Substitutions in a minibinder against an FkbM family methyltransferase

The target is an FkbM family methyltransferase: MIFNLLYKSAYILEKLSAFAQGKGYGSRSIRQEIAVAKKLMQSLQPELLMIDIGGNIGDYTYQLRKGFKQAEVHIFEPSIVNVNKLSQRFKGDPLVILNPVGVSNCEGSFLLYSNEQGSGIASLSKRRLDHFDISFDFSEQIQTICFENYWINQLNRKRINLVKLDIEGHELDALRGFGSAIWATELIQFEFGGSNLDTHTTFQDFFYFFKEHNYEIYRITPFGSEKISKYREIDEFYSTTNFIARNRSLL

The starting minibinder is: MSKKDIKALKEGLDKQIDAVDAIELAYSFAHQKLGLDQATYDYAMKQMDAIKRQNEKGFYALDEAEK

This is the structural model for those sequences.
Amino acid sequence: MIFNLLYKSAYILEKLSAFAQGKGYGSRSIRQEIAVAKKLMQSLQPELLMIDIGGNIGDYTYQLRKGFKQAEVHIFEPSIVNVNKLSQRFKGDPLVILNPVGVSNCEGSFLLYSNEQGSGIASLSKRRLDHFDISFDFSEQIQTICFENYWINQLNRKRINLVKLDIEGHELDALRGFGSAIWATELIQFEFGGSNLDTHTTFQDFFYFFKEHNYEIYRITPFGSEKISKYREIDEFYSTTNFIARNRSLL
Amino acid sequence: MSKKDIKALKEGLDKQIDAVDAIELAYSFAHQKLGLDQATYDYAMKQMDAIKRQNEKGFYALDEAEK
């Protein structure tokens, strides 16, 4: 029928428009993510400090170290299989510090759920992924920390140039655990998408969290970035998207 | 090997990754927006991952040659 073709065409146009805006552009986009971070970074100091929360197998940290040869990178990864891969990958690089723990709003021992050991979609919440034919049946016991304690005790309250948060829907919990470190951090990159449905966190939560801490937010697109100056319900787009928040107090 | 030669080879490796990024973007678009099946997408991404691993080995070798 003509209406079926019309609805199909409208659906395709919606998908094209969303993709051009960077909505759902956040899988395999690491080099663009770093390029946007470089453009937004104000620091000219040679000794950059960067934090990779949810380090997985090290793809993000590898690109950071390649793009910022003097940057010290602290990786947080709780999965033992991934910790072993990270240890081997960065063997002999003294500027990569590996922490085999997760980051949350509290210290403790928790179950990390996934579809398989060492999965890139592992989360502290059991996800509903039936629409991708993925079952979240594997679990692993892990340790978490509160980042503020690490920042005070291990980083001596140093200014942080970039934080990457990719912990599958628990980014807001990790951010709440930053405490006073949030004011000393220049750039915070976070992922928002389907995992936030499982954790019942909204883009509105992130928008006002960052606004309250004097950050401005940019959505990463295939072509650069777009500043998000005000909250809109249409920004509740639950396909994987990367954002960078920039601390206006450190400009 | 000269420092000029090492620089040129590193630039070639960067261009290789630029091509990988473009291919990954195209497959992501096809998969997420145009209905490309999961198995075809996964196979393509596995091939791209293999290229990235060899690219990383290439940079490591050139860094060693620069010493």

None of these binders has been made or tested, so every structure and outcome is a prediction.

The first mutant is E24Y. On binder helix 1, E24 lies against target R28 and forms a salt bridge with it. Is E24Y predicted to be the better binder? No, predicted worse. It has no reliable modelled pose, but a likely cost is that tyrosine cannot balance arginine's positive charge.

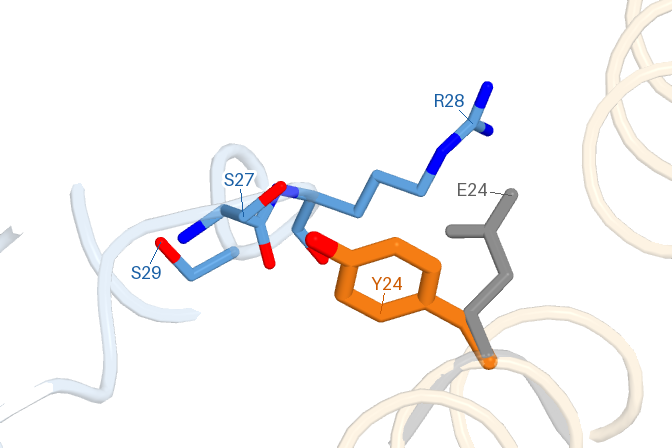
E24Y is overlaid on the earlier pose near target S27, R28 and S29, with the old side chain gray, the new one orange and target residues blue. Dashes in these pictures mark polar contacts in a single prediction; the discussion ignores those that don't recur across predictions.

E24Q changes the same partner of target R28. Is it predicted to improve binding, or to be a liability? It is a predicted liability, with uncertain placement on the target. Glutamine keeps roughly glutamate's shape, so both substitutions point to the negative charge as what matters.

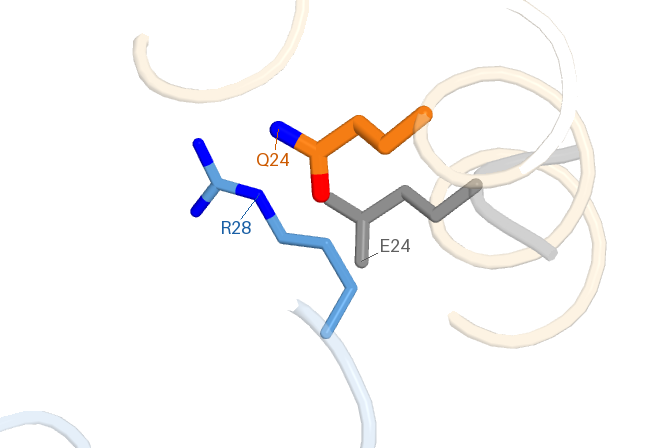
E24Q is shown with target R28.

In F29I+E56A, helix 1's F29 starts against target L16 and F19, while helix 2's E56 touches target Y62 and pairs with R89. Does predicted binding get worse or better? Worse, most likely. No dependable pose emerges, and the missing ring, the missing charge or both could be responsible.

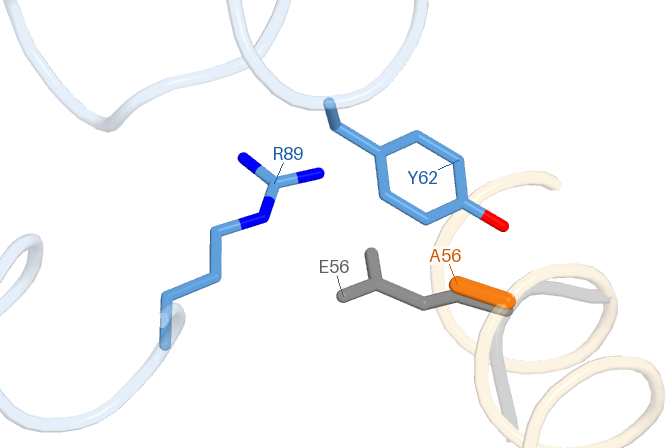
E56A is overlaid on the earlier pose beside target Y62 and R89.

K33T replaces a helix 1 lysine resting on target K15 and F19. Is it predicted to bind worse than the running best, still the starting design? No, far better, and it becomes the running best. T33 contacts target K15 and L16, and binder Q32 now meets target F19. Removing a long, positive side chain probably suits this hydrophobic patch bordered by a lysine.

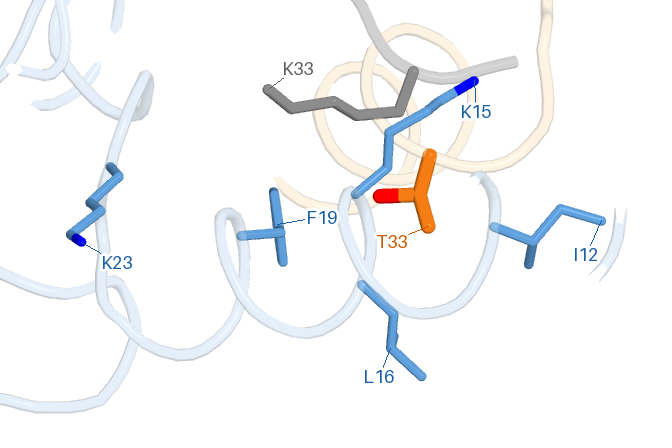
K33T is shown with target I12, K15, L16, F19 and K23.

I17A changes a helix 1 residue lying against target R31. Does it give better predicted affinity than the running best? Yes, better, and it is carried forward. A17 still touches R31, while binder T33 loses contact with target K15. These contacts do not explain the gain, though alanine's preference for helices may contribute.

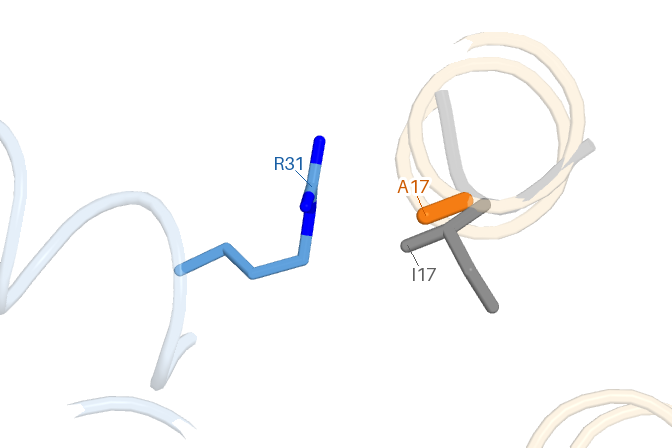
I17A is shown with target R31.

S28V replaces a helix 1 serine that only grazes target F19. Is this mutant predicted to be the better binder? No, predicted comparable, so S28 stays. V28 contacts target F19 and R28, and binder T33 regains target K15, but binder Q32 loses F19. The gains and the loss may cancel.

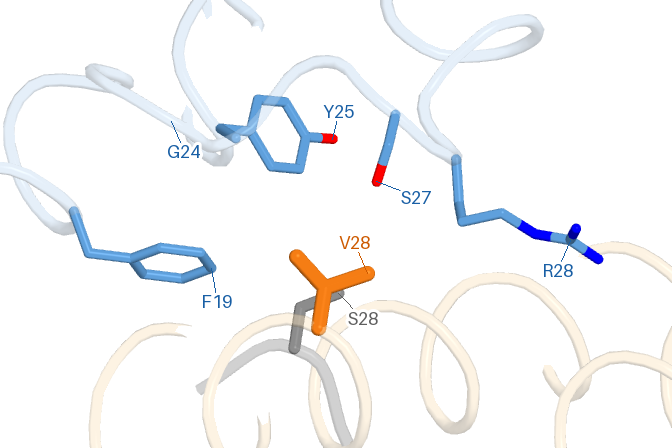
S28V is shown with target F19, G24, Y25, S27 and R28.

D21N alters a helix 1 aspartate that rests on target R31 in a salt bridge. Is it expected to improve binding, or to be a liability? It is a large predicted liability. N21 still touches R31, but the bridge is gone, as is binder A17's contact with that arginine. Since asparagine is about the same size, the lost charge is the likely cause.

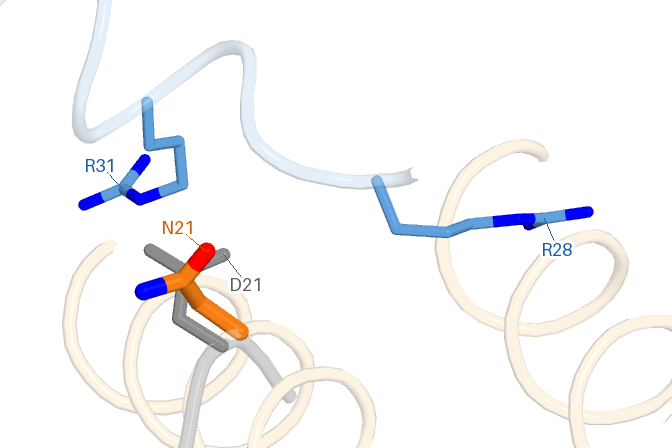
D21N is shown with target R28 and R31.

In T33V+Y60K, helix 1's T33 starts against target L16, while helix 2's Y60 has no consistent target contact. Does predicted binding get worse or better? Better, most likely, and both substitutions join the running best. V33 touches target L16 and F19, K60 finds no regular partner, and binder Q32 loses a backbone hydrogen bond to target K15. Exchanging threonine's hydroxyl for a methyl plausibly suits the hydrophobic patch, but neither substitution is tried alone.

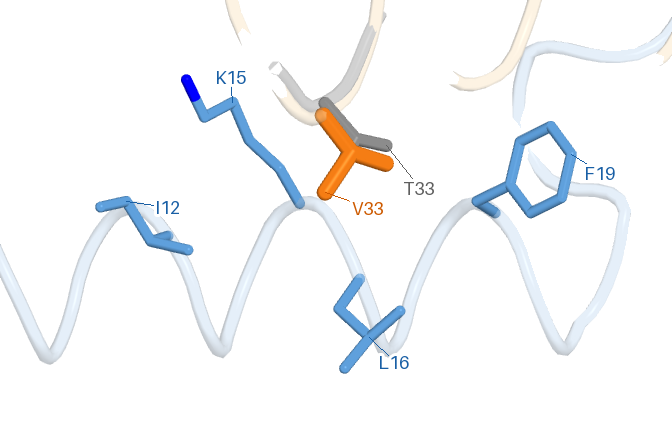
T33V is shown with target I12, K15, L16 and F19.

E11K+F59R changes helix 1's E11, which has no lasting target contact, and helix 2's F59, which leans on target K66. Is it predicted to bind worse than the running best? Yes, far worse, and its pose is unresolved. R59 may repel K66, and both substitutions add positive charge to a binder facing a basic site. Their effects cannot be separated.

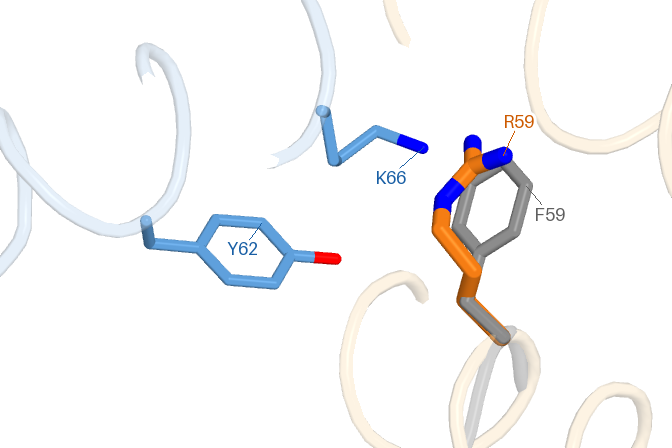
F59R is overlaid on the earlier pose beside target Y62 and K66.

D49V replaces a helix 2 aspartate that forms a salt bridge with target R28. Does it give better predicted affinity than the running best? No, poorer. V49 hardly reaches R28, and binder E24 also loses its bridge there. Binder Y41 gains a hydrogen bond to R28, binder K52 is no longer close to it, and binder R53 pairs with target D59 while nearing the like-charged target R89. These shifts apparently cannot repay the lost bridges.

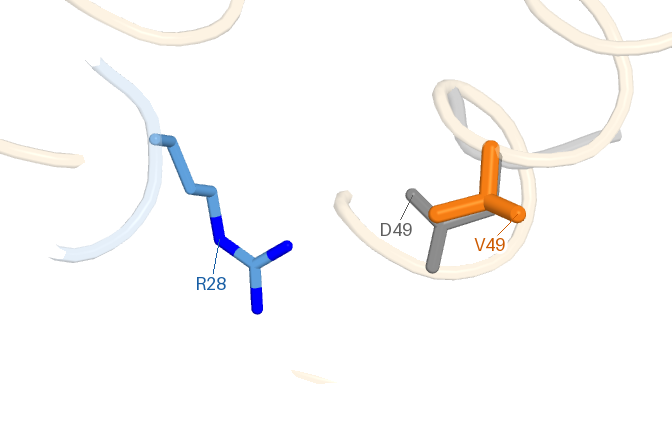
D49V is shown with target R28.

A17T+D21Q changes helix 1 residues that both touch target R31, with D21 also forming a salt bridge. Is the pair predicted to improve binding, or to be a liability? It is a large predicted liability. Both new residues touch R31, but Q21 offers a hydrogen bond in place of the bridge. Binder F59 loses target K66, and binder R53 again pairs with target D59 near R89. The result fits the need for charge suggested by D21N, though T17 may share the blame.

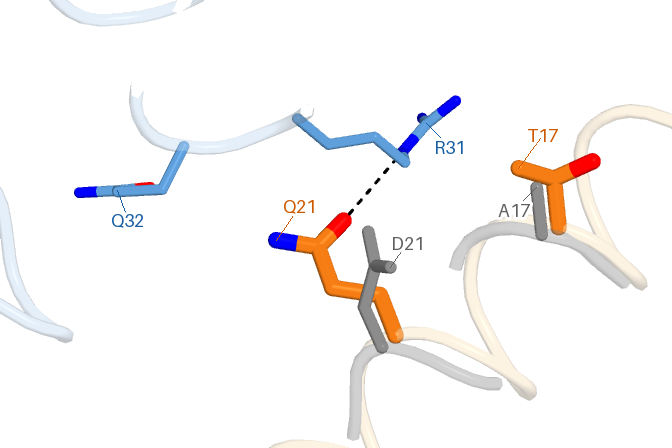
A17T+D21Q is shown with target R31 and Q32.

L9N+D14E lies on helix 1, where L9 makes no consistent target contact and D14 just brushes target R31 and K66. Does predicted binding get worse or better? Most likely neither, and the running best stands. N9 remains unengaged, E14 forms salt bridges with both R31 and K66, and binder L25 picks up target Y25. Binder D21 stops packing against R31, which may offset these gains.

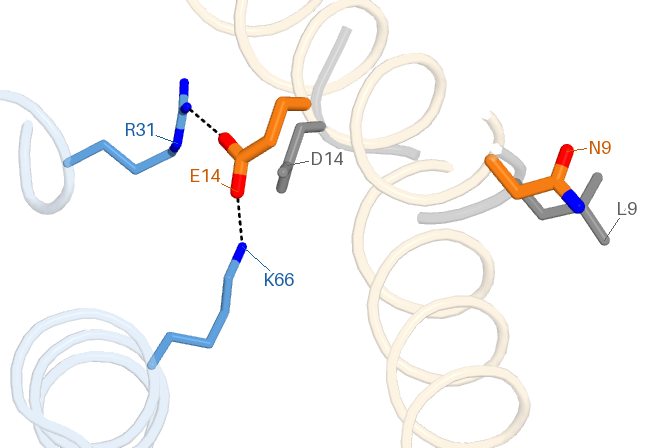
L9N+D14E is shown with target R31 and K66.

In L25E+E56A, helix 1's L25 starts against target F19 and P222, and helix 2's E56 touches target Y62 and pairs with R89. Is this mutant predicted to bind worse than the running best? Yes, far worse, with no trustworthy pose. Placing a charge against nonpolar residues is probably costly, but E56A also removes an acid, so neither can be singled out.

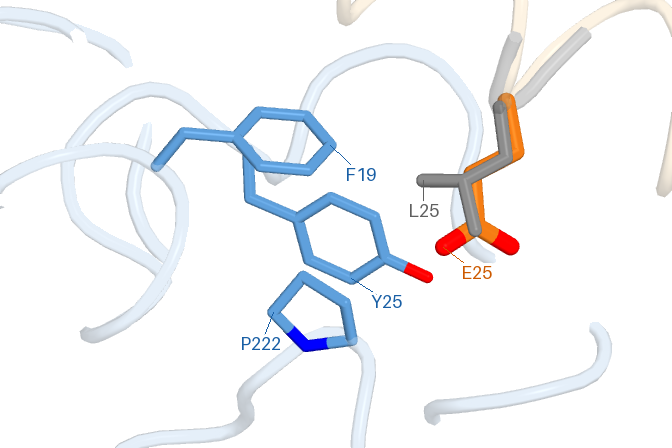
L25E is shown with target F19, Y25 and P222.

D14G+D18Y changes helix 1's D14, lightly touching target R31 and K66, and D18, which forms a salt bridge with R31. Does it give better predicted affinity than the running best? No, far poorer, and the binder cannot be placed reliably. Tyrosine cannot keep the bridge and glycine tends to loosen helices, so either could contribute.

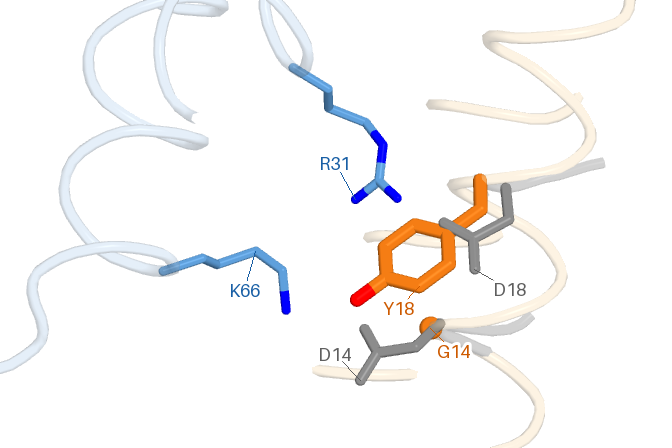
D14G+D18Y is overlaid on the earlier pose beside target R31 and K66.

F29Y adds a hydroxyl to the helix 1 ring lying on target L16 and F19. Is this mutant predicted to be the better binder? No, predicted comparable, so F29 stays. Y29 keeps both contacts, suggesting that the ring does the work and the hydroxyl is tolerated.

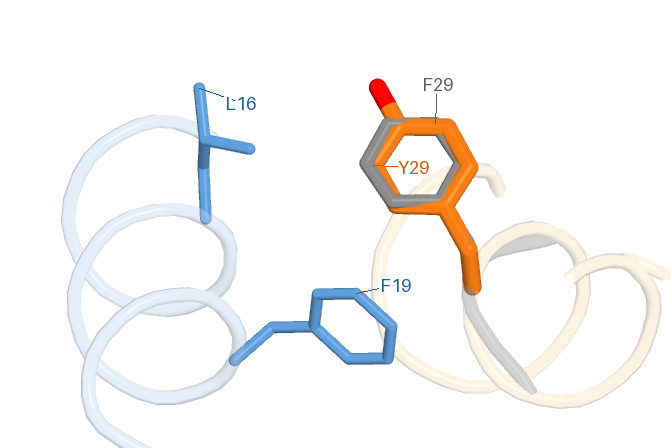
F29Y is shown with target L16 and F19.

The best design overall is I17A+K33V+Y60K, with a confidently modelled interface and far better predicted binding than the start: MSKKDIKALKEGLDKQADAVDAIELAYSFAHQVLGLDQATYDYAMKQMDAIKRQNEKGFKALDEAEK

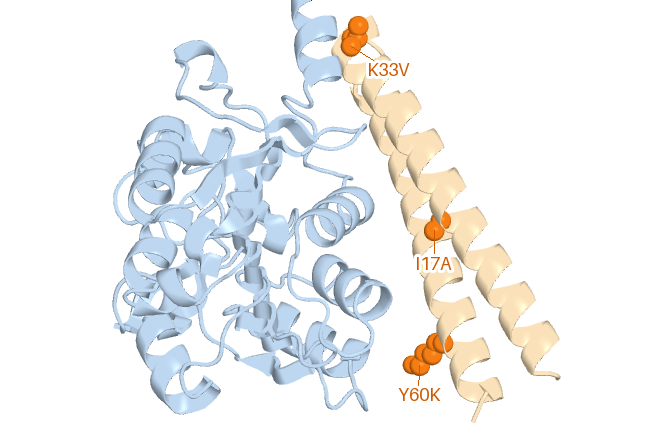
The final complex has the target in pale blue and the binder in pale orange, with side chains that differ from the start as orange spheres.

The predictions favor a binder that meets this target's arginines with acids: binder D18 and D21 for target R31, binder E24 and D49 for target R28, and binder E56 for target R89. Single substitutions support positions 21, 24 and 49, whereas 18 and 56 change only in pairs. Extra salt bridges, as in L9N+D14E, need not help.

Against target L16, F19 and P222, the predictions favor nonpolar binder side chains: leucine at 25, an aromatic ring at 29, and a short, uncharged residue at 33, valine in the best design. Alanine is preferred to isoleucine at 17, and binder F59 is probably worth keeping against target K66. They argue against neutralizing the acids at 21, 24 and 49 and against lysine at 33, and, less certainly, against an acid at 25, glycine at 14 or arginine at 59.